A lone tyrosine sits on a helix in the KH domain of human ankyrin repeat and KH domain-containing protein 1, within a site that mixes small hydrophobic side chains with polar and charged ones. That domain was the target for an antibody Fv.

Target sequence: RRSKKLSVPASVVSRIMGRGGCNITAIQDVTGAHIDVDKQKDKNGERMITIRGGTESTRYAVQLI

Starting Fv: VH: EVQLVESGGGLIQPGGSLRLSCSASEFDFSKSDFTWVRQAPGKGLEWVSIIIGSDITDYADSVKGRFSISRDDSRNTLYLQMNSLRAEDTAVYYCARVEFTSTGGKQSAALDIWGQGTMVTVSS VL: QSALTQPPSASGSPGQSVTISCTGTRSDGGRYTRVSWYQQHPGKAPKLIISEDSKRPSGVPARFSGSKSGNRASLTVSGLQTEDEADYYCSSRPVFSLAIVFGTGTKVTVL

A model of the two together, with the target as the first chain:
Amino acid sequence: RRSKKLSVPASVVSRIMGRGGCNITAIQDVTGAHIDVDKQKDKNGERMITIRGGTESTRYAVQLI
Amino acid sequence: EVQLVESGGGLIQPGGSLRLSCSASEFDFSKSDFTWVRQAPGKGLEWVSIIIGSDITDYADSVKGRFSISRDDSRNTLYLQMNSLRAEDTAVYYCARVEFTSTGGKQSAALDIWGQGTMVTVSS
Amino acid sequence: QSALTQPPSASGSPGQSVTISCTGTRSDGGRYTRVSWYQQHPGKAPKLIISEDSKRPSGVPARFSGSKSGNRASLTVSGLQTEDEADYYCSSRPVFSLAIVFGTGTKVTVL
């Protein structure tokens, strides 16, 4: 059981998400990880992506992002 | 009725290129994942390539660097660009929809919709 | 590309049962996901008959059943009918991979 957090520029979020979140959905289905993208920007204009699941699932999910 | 229909196969010389198309109807193409599977005459099924989401792709080692999978959601169409074709690429090419599930923490994939295939023959 | 091993053929008389095995190991010690099974009649596209090791899609007769124990998956066709004569393929995916692996295929003959 792991939680991995990534902070990414807002400009990158749409590429990671894909149209209608299709990339995030596909990555979750393939890896079994759960991925949450924070709605709020931080002080630097970045958004937090939280990936939860087993150690290998979260690592593979990060690799596919 | 849900449907996938392949086209673009034919006879080509070694070293040539072909682009296969796979047209979808009666389901939401944009929310689906897709794969290409081929079958040489008299042989078994061989995975070729997959696209998940909008642009996450992978390829069998035998075609990596020569084939490129892509999709156009506005046309409900999946593509396979095949370059540097070899005799061993001769096969019927199927497109299929991939359904991934993660039930009870166990993952699976199933190819639940298949086209009828298009024949590619690579011969001198 | 890795393959899952199936017997090349199996046969039975109408009304009998036929069981097809599907086994595989990875060279890196990793696991495979749950298995799906496909039926292919000559000249036709494959058709999904079992997903998630044992789940039958709508429209697939109850005489088709799947199971898995350890690294061996099995498809059983009970109450064998002449239309069950076809090639059967198992398929699975290496865990944490996008690749799809097919079995070597089994020709089922109805005697």

Every structure and binding outcome described here was computed, not measured. Residues are numbered sequentially along each chain, not by an antibody scheme.

In the starting model, heavy-chain CDR-H2 lay against the target helix carrying Asn23, Ala26 and Ile27, while CDR-H3 met its far end at Asp29 to Thr31. Light-chain CDR-L3 reached from target Val30 to the helix bearing that tyrosine, Tyr60. Each round edited the template, meaning the best design so far.

With heavy-chain Gln107 to His and light-chain Leu98 to Pro, the first round's binder was predicted to hold the target far less firmly. Gln107 had hydrogen-bonded to the backbone of target Thr31. Leu98 had packed against target Val30 and Leu64 and bonded through its backbone to Tyr60. The variant could not be placed reliably, perhaps because proline lacks both leucine's reach and a backbone NH.

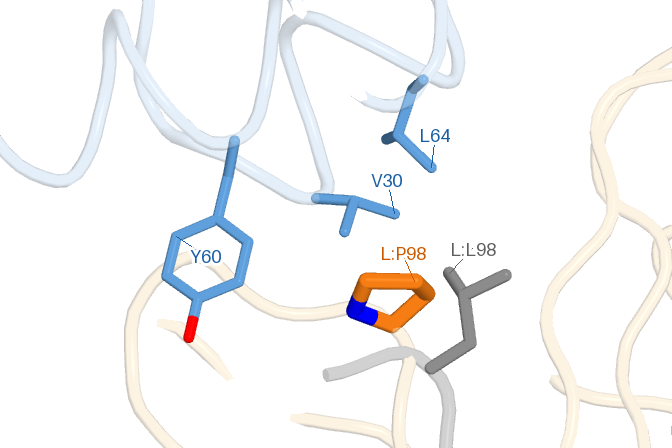
Light-chain Leu98 (gray) to Pro (orange), with target Val30, Tyr60 and Leu64 in blue. The close-ups each come from a single predicted structure, whose polar contacts are dashed; some don't hold up in repeat predictions, and the text doesn't count them.

In round two, heavy-chain Gln107 to Tyr and light-chain Phe96 to Asn seemed highly unfavorable to predicted binding. Phe96 had rested on target Glu56, Ser57 and Tyr60, a surface that a small amide would probably cover poorly. No dependable complex emerged, and either edit could have been responsible.

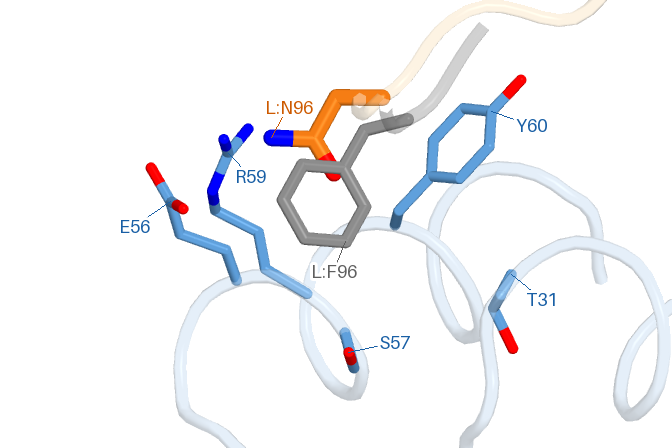
Light-chain Phe96 to Asn, overlaid on the earlier pose, with target Thr31, Glu56, Ser57, Arg59 and Tyr60.

The variant with heavy-chain Gly53 to Tyr, heavy-chain Ser54 to Gly and light-chain Ser97 to Trp was predicted to perform far worse than the template. Ser54 had hydrogen-bonded to target Asn23, while Gly53 and Ser97 had only grazed the target. The new arrangement was uncertain, but large rings may have crowded the interface just as a useful hydroxyl disappeared.

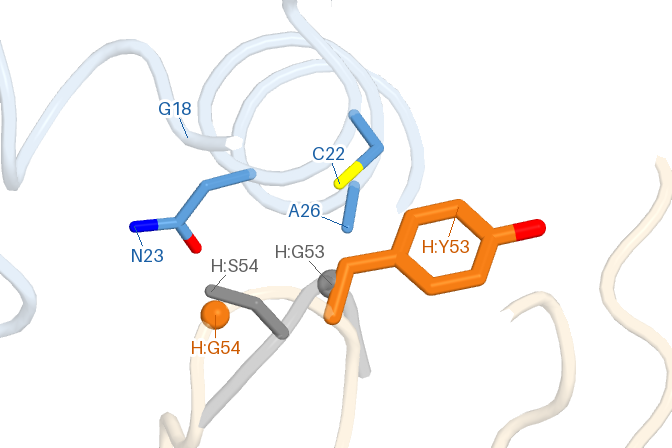
Heavy-chain Gly53 to Tyr and Ser54 to Gly, with target Gly18, Cys22, Asn23 and Ala26.

According to the model, heavy-chain Ser102 to Ala and Ala110 to Arg left binding about the same. Position 102 lost a faint touch on target Gly32, and position 110 had no lasting contact either way. Heavy-chain Gln107 also lost its bond to target Thr31, suggesting that bond was dispensable. The starting design remained the template.

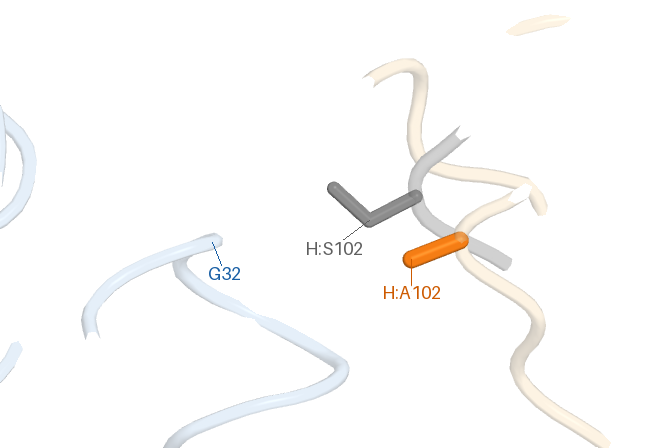
Heavy-chain Ser102 to Ala, with target Gly32.

With heavy-chain Asp33 to Asn and light-chain Arg34 to Gln, round five's binder was predicted to hold the target far more firmly, and it became the template. The contacts did not explain why. Heavy-chain position 33 still just brushed target Ala26, light-chain position 34 still had no stable partner, and heavy-chain Gln107 lost its bond to target Thr31. Both edits replaced a charge with a neutral amide, which might have lowered the cost of shedding water near the interface.

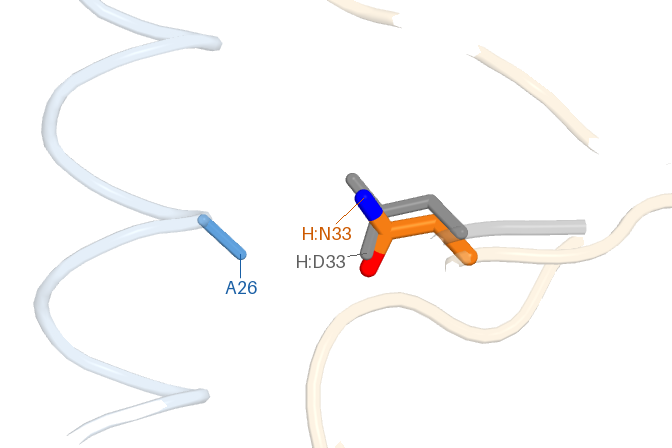
Heavy-chain Asp33 to Asn, with target Ala26.

Placed in this template, heavy-chain Ser30 to Asp and light-chain Arg93 to Leu appeared unfavorable to modelled binding. Arg93 had lain against target Val30 and hydrogen-bonded to its backbone, a bond that leucine's side chain cannot make. Ser30 had skimmed target Arg19 and Cys22. Neither replacement kept a steady contact.

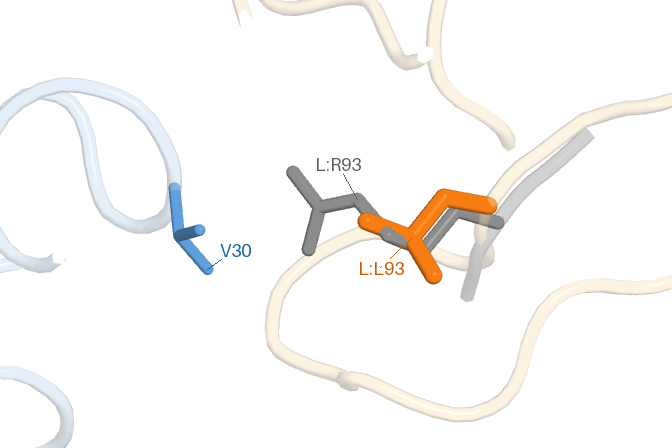
Light-chain Arg93 to Leu, with target Val30.

Round seven's variant, heavy-chain Asp55 to Ile and Phe100 to Ile, performed worse than the template in the prediction. Position 55 traded a hydrogen bond to target Asn23 for packing against Arg15 and Asn23, while Ile100 still covered target Asp29 and Val30. Elsewhere, heavy-chain Ile56 slipped off target Asn23 and light-chain Leu98 off target Leu64, suggesting a wider loosening.

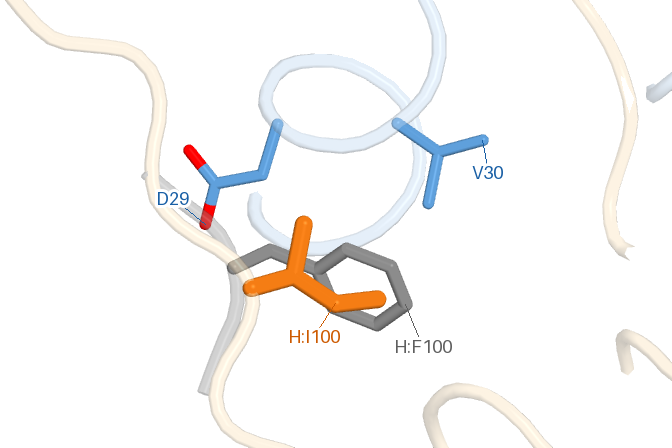
Heavy-chain Phe100 to Ile, with target Asp29 and Val30.

The model indicated that heavy-chain Ile52 to Asp with light-chain Arg93 to Ile sharply decreased binding. Ile52 had covered the methyl group of target Ala26, an unlikely home for a carboxylate, and Ile93 had no way to replace arginine's bond to the target Val30 backbone. Both explanations were inferences, as the variant had no trustworthy placement.

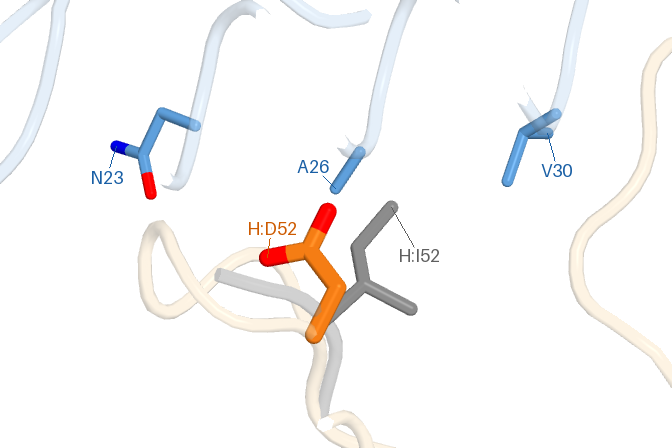
Heavy-chain Ile52 to Asp, overlaid on the earlier pose, with target Asn23, Ala26 and Val30.

With heavy-chain Ile56 to Asp and light-chain Phe96 to Met, the binder was expected to hold the target far less firmly. Ile56 had packed against target Asn23 and Ile27, and Phe96 against the target's Tyr60 helix. The new contacts could not be determined, but a charge beside Ile27 and the loss of a flat ring were both plausible costs.

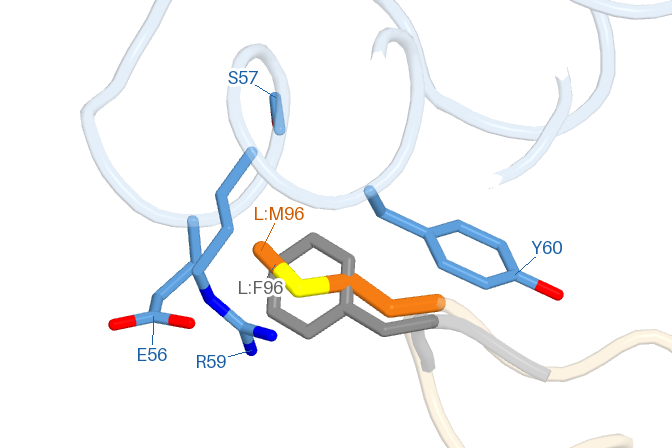
Light-chain Phe96 to Met, overlaid on the earlier pose, with target Glu56, Ser57, Arg59 and Tyr60.

In round ten, heavy-chain Ile52 to Val and Ser54 to Thr seemed unfavorable to computed binding. They kept their respective contacts with target Ala26 and Asn23, and heavy-chain Asp55 gained a salt bridge to target Arg15. However, heavy-chain Ile56, heavy-chain Phe100 and light-chain Leu98 lost their packing on target Asn23, Asp29 and Leu64, respectively. Even conservative edits apparently shifted how the Fv sat.

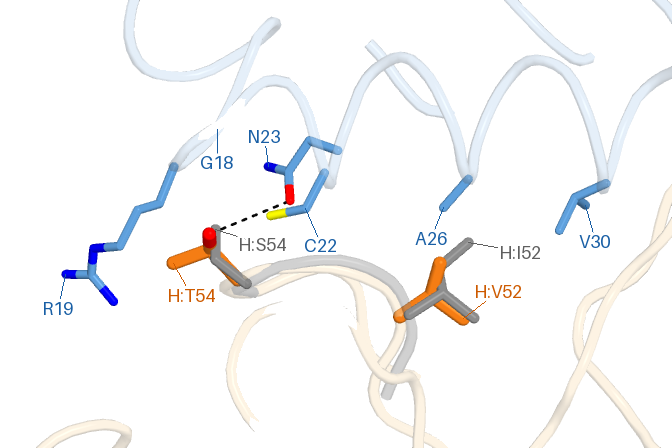
Heavy-chain Ile52 to Val and Ser54 to Thr, with target residues including Asn23, Ala26 and Val30.

The variant combining heavy-chain Ile52 to Tyr, heavy-chain Gln107 to Leu and light-chain Arg93 to Tyr was predicted to fare far worse than the template. Gln107 had been only lightly engaged, whereas Ile52 and Arg93 had sat directly on target Ala26 and Val30. Bulky rings may not have fitted there, though no reliable structure was available to show it.

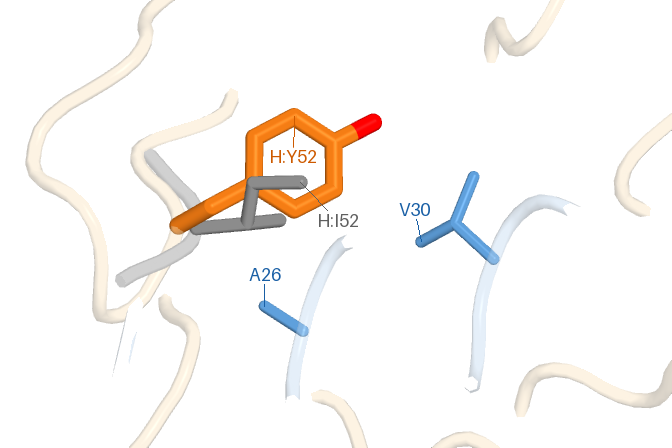
Heavy-chain Ile52 to Tyr, overlaid on the earlier pose, with target Ala26 and Val30.

According to the model, heavy-chain Thr101 to Arg and Ser102 to Ala increased binding, and both entered the template. Position 101 still only grazed target Asp29, while position 102 exchanged packing on Asp29 for glancing contacts with target Gln28, Asp29, Thr31 and Gly32. Arginine's positive charge might have suited the nearby aspartate, but no salt bridge appeared, and the contacts left the gain unexplained.

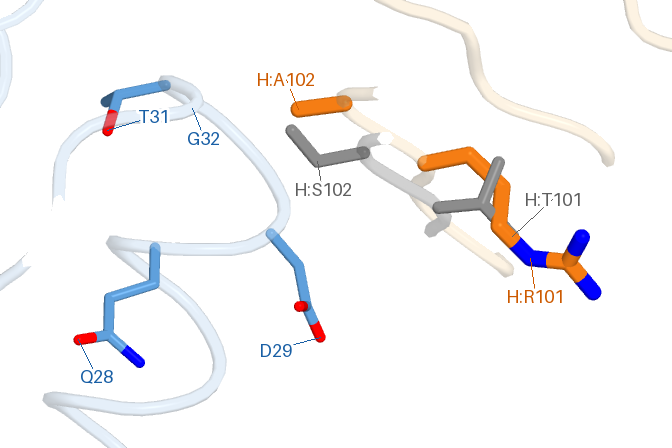
Heavy-chain Thr101 to Arg and Ser102 to Ala, with target Gln28, Asp29, Thr31 and Gly32.

With heavy-chain Ile52 to Val, heavy-chain Asp55 to Glu and light-chain Arg31 to His, the modelled binder held the target less firmly. Val52 stayed on target Ala26, and the longer Glu55 swapped a hydrogen bond to target Asn23 for a salt bridge to Arg15. His31 lost arginine's salt bridge to target Glu56. Heavy-chain Ile56 and light-chain Leu98 again left target Asn23 and Leu64, so the losses seemingly outweighed the new ion pair.

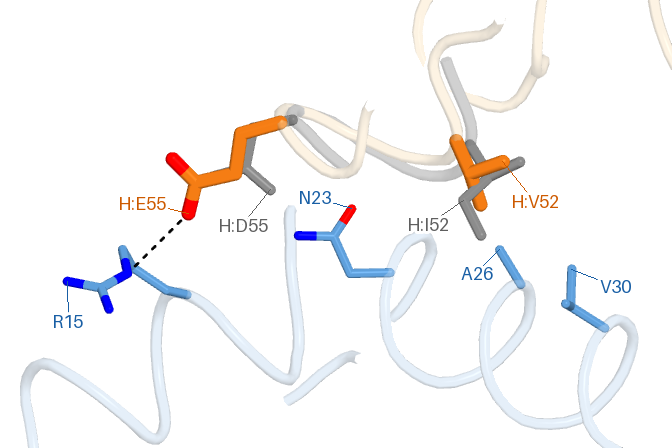
Heavy-chain Ile52 to Val and Asp55 to Glu, with target Arg15, Asn23, Ala26 and Val30.

In round fourteen, heavy-chain Ile52 to Leu and Phe100 to His seemed inconsequential for predicted binding, and the template stayed as it was. Leucine kept the packing on target Ala26 and histidine that on target Asp29 and Val30, although light-chain Phe96 came off target Ser57. Preserving hydrophobic volume at 52 and a flat ring at 100 was apparently enough.

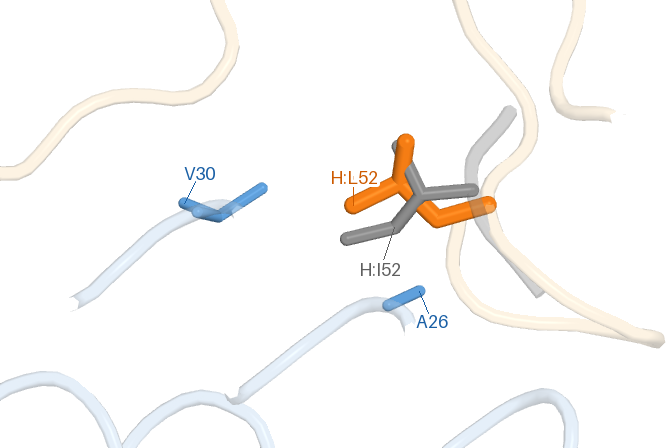
Heavy-chain Ile52 to Leu, with target Ala26 and Val30.

The variant with heavy-chain Asn33 to His, Ser54 to Phe and Arg101 to Lys was computed to perform worse than the template. His33 packed more closely on target Ala26, and Lys101 brushed target Asp29 as arginine had. Phe54 kept the backbone hydrogen bond to target Asn23 but lost the one from serine's hydroxyl, a likely contributor to the decline.

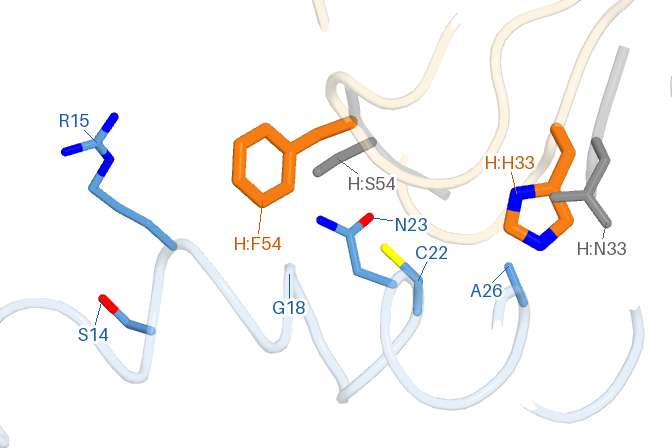
Heavy-chain Asn33 to His and Ser54 to Phe, with target residues including Arg15, Cys22, Asn23 and Ala26.

In the model, heavy-chain Asn33 to Met and Gly53 to Thr greatly decreased binding. Met33 added only a faint touch on target Val30. Thr53 pressed on target Asn23, which glycine had merely skimmed, while heavy-chain Ser54 lost its hydrogen bonds to that asparagine and Ile56 its packing there. The branched side chain probably pushed its neighbors away.

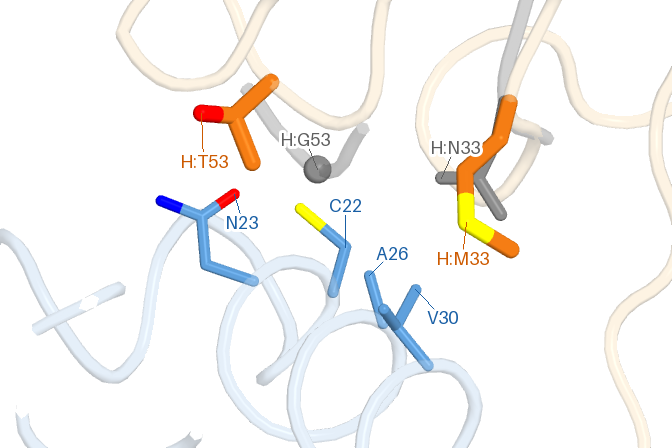
Heavy-chain Asn33 to Met and Gly53 to Thr, with target Cys22, Asn23, Ala26 and Val30.

With heavy-chain Ile52 to Tyr, heavy-chain Arg101 to Lys and light-chain Ser97 to Leu, the binder was predicted to hold the target far less firmly. Arg101 and Ser97 had lightly touched target Asp29 and Tyr60, respectively, and Ile52 had covered target Ala26. As with the earlier tyrosine at 52, no convincing complex formed. Crowding was plausible, though that edit was never tested alone.

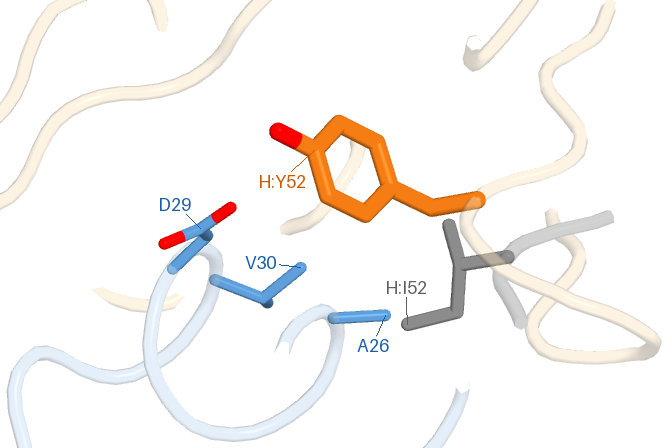
Heavy-chain Ile52 to Tyr, with target Ala26, Asp29 and Val30.

In round eighteen, heavy-chain Phe100 to His, heavy-chain Ala110 to Arg and light-chain Gly30 to Val seemed favorable to predicted binding, and all were kept. His100 preserved the packing on target Asp29 and Val30, the other edited positions still made no consistent contact, and light-chain Phe96 left target Ser57. These contacts did not account for the gain. His100 and Arg110 had each appeared in a neutral pair, but with other partners, so no single edit could be credited.

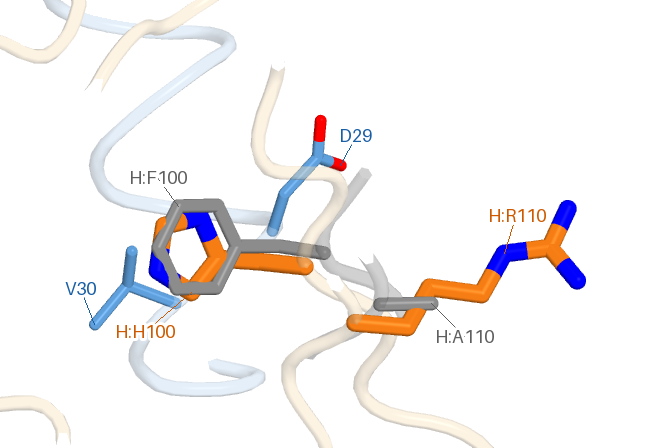
Heavy-chain Phe100 to His and Ala110 to Arg, with target Asp29 and Val30.

That design was the best overall, with a confidently modelled interface and far better predicted binding than the start. It carried heavy-chain Asp33 to Asn, Phe100 to His, Thr101 to Arg, Ser102 to Ala and Ala110 to Arg, plus light-chain Gly30 to Val and Arg34 to Gln.

Final Fv: VH: EVQLVESGGGLIQPGGSLRLSCSASEFDFSKSNFTWVRQAPGKGLEWVSIIIGSDITDYADSVKGRFSISRDDSRNTLYLQMNSLRAEDTAVYYCARVEHRATGGKQSARLDIWGQGTMVTVSS VL: QSALTQPPSASGSPGQSVTISCTGTRSDGVRYTQVSWYQQHPGKAPKLIISEDSKRPSGVPARFSGSKSGNRASLTVSGLQTEDEADYYCSSRPVFSLAIVFGTGTKVTVL

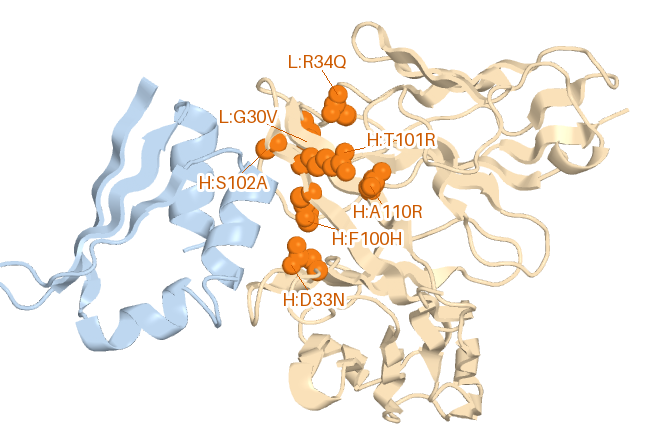
The final complex, with the target pale blue, the binder pale orange and side chains that differ from the start as orange spheres.

Around target Asn23, the predictions favored a compact polar loop: heavy-chain Gly53 to leave room, with Ser54 and Asp55 to make hydrogen bonds. Along the same helix, they favored isoleucine or leucine at heavy-chain 52 over target Ala26, heavy-chain Ile56 against target Ile27, and a flat ring at heavy-chain 100 over target Asp29 and Val30. The best design also kept light-chain Arg93 bonded to the target Val30 backbone and light-chain Arg31 paired with target Glu56. Hydrophobic light-chain Phe96 and Leu98 covered the target's Tyr60 helix, with the backbone of light-chain Ser97 and Leu98 bonding to the tyrosine.

The predicted gains came from grouped edits mostly outside that core, including neutral amides at heavy-chain 33 and light-chain 34, and arginine and alanine at heavy-chain 101 and 102. The predictions disfavored variants that crowded heavy-chain 52 or 53, put acids at heavy-chain 52 or 56, replaced light-chain Arg93, Phe96 or Leu98, or gave up hydrogen bonds to target Asn23.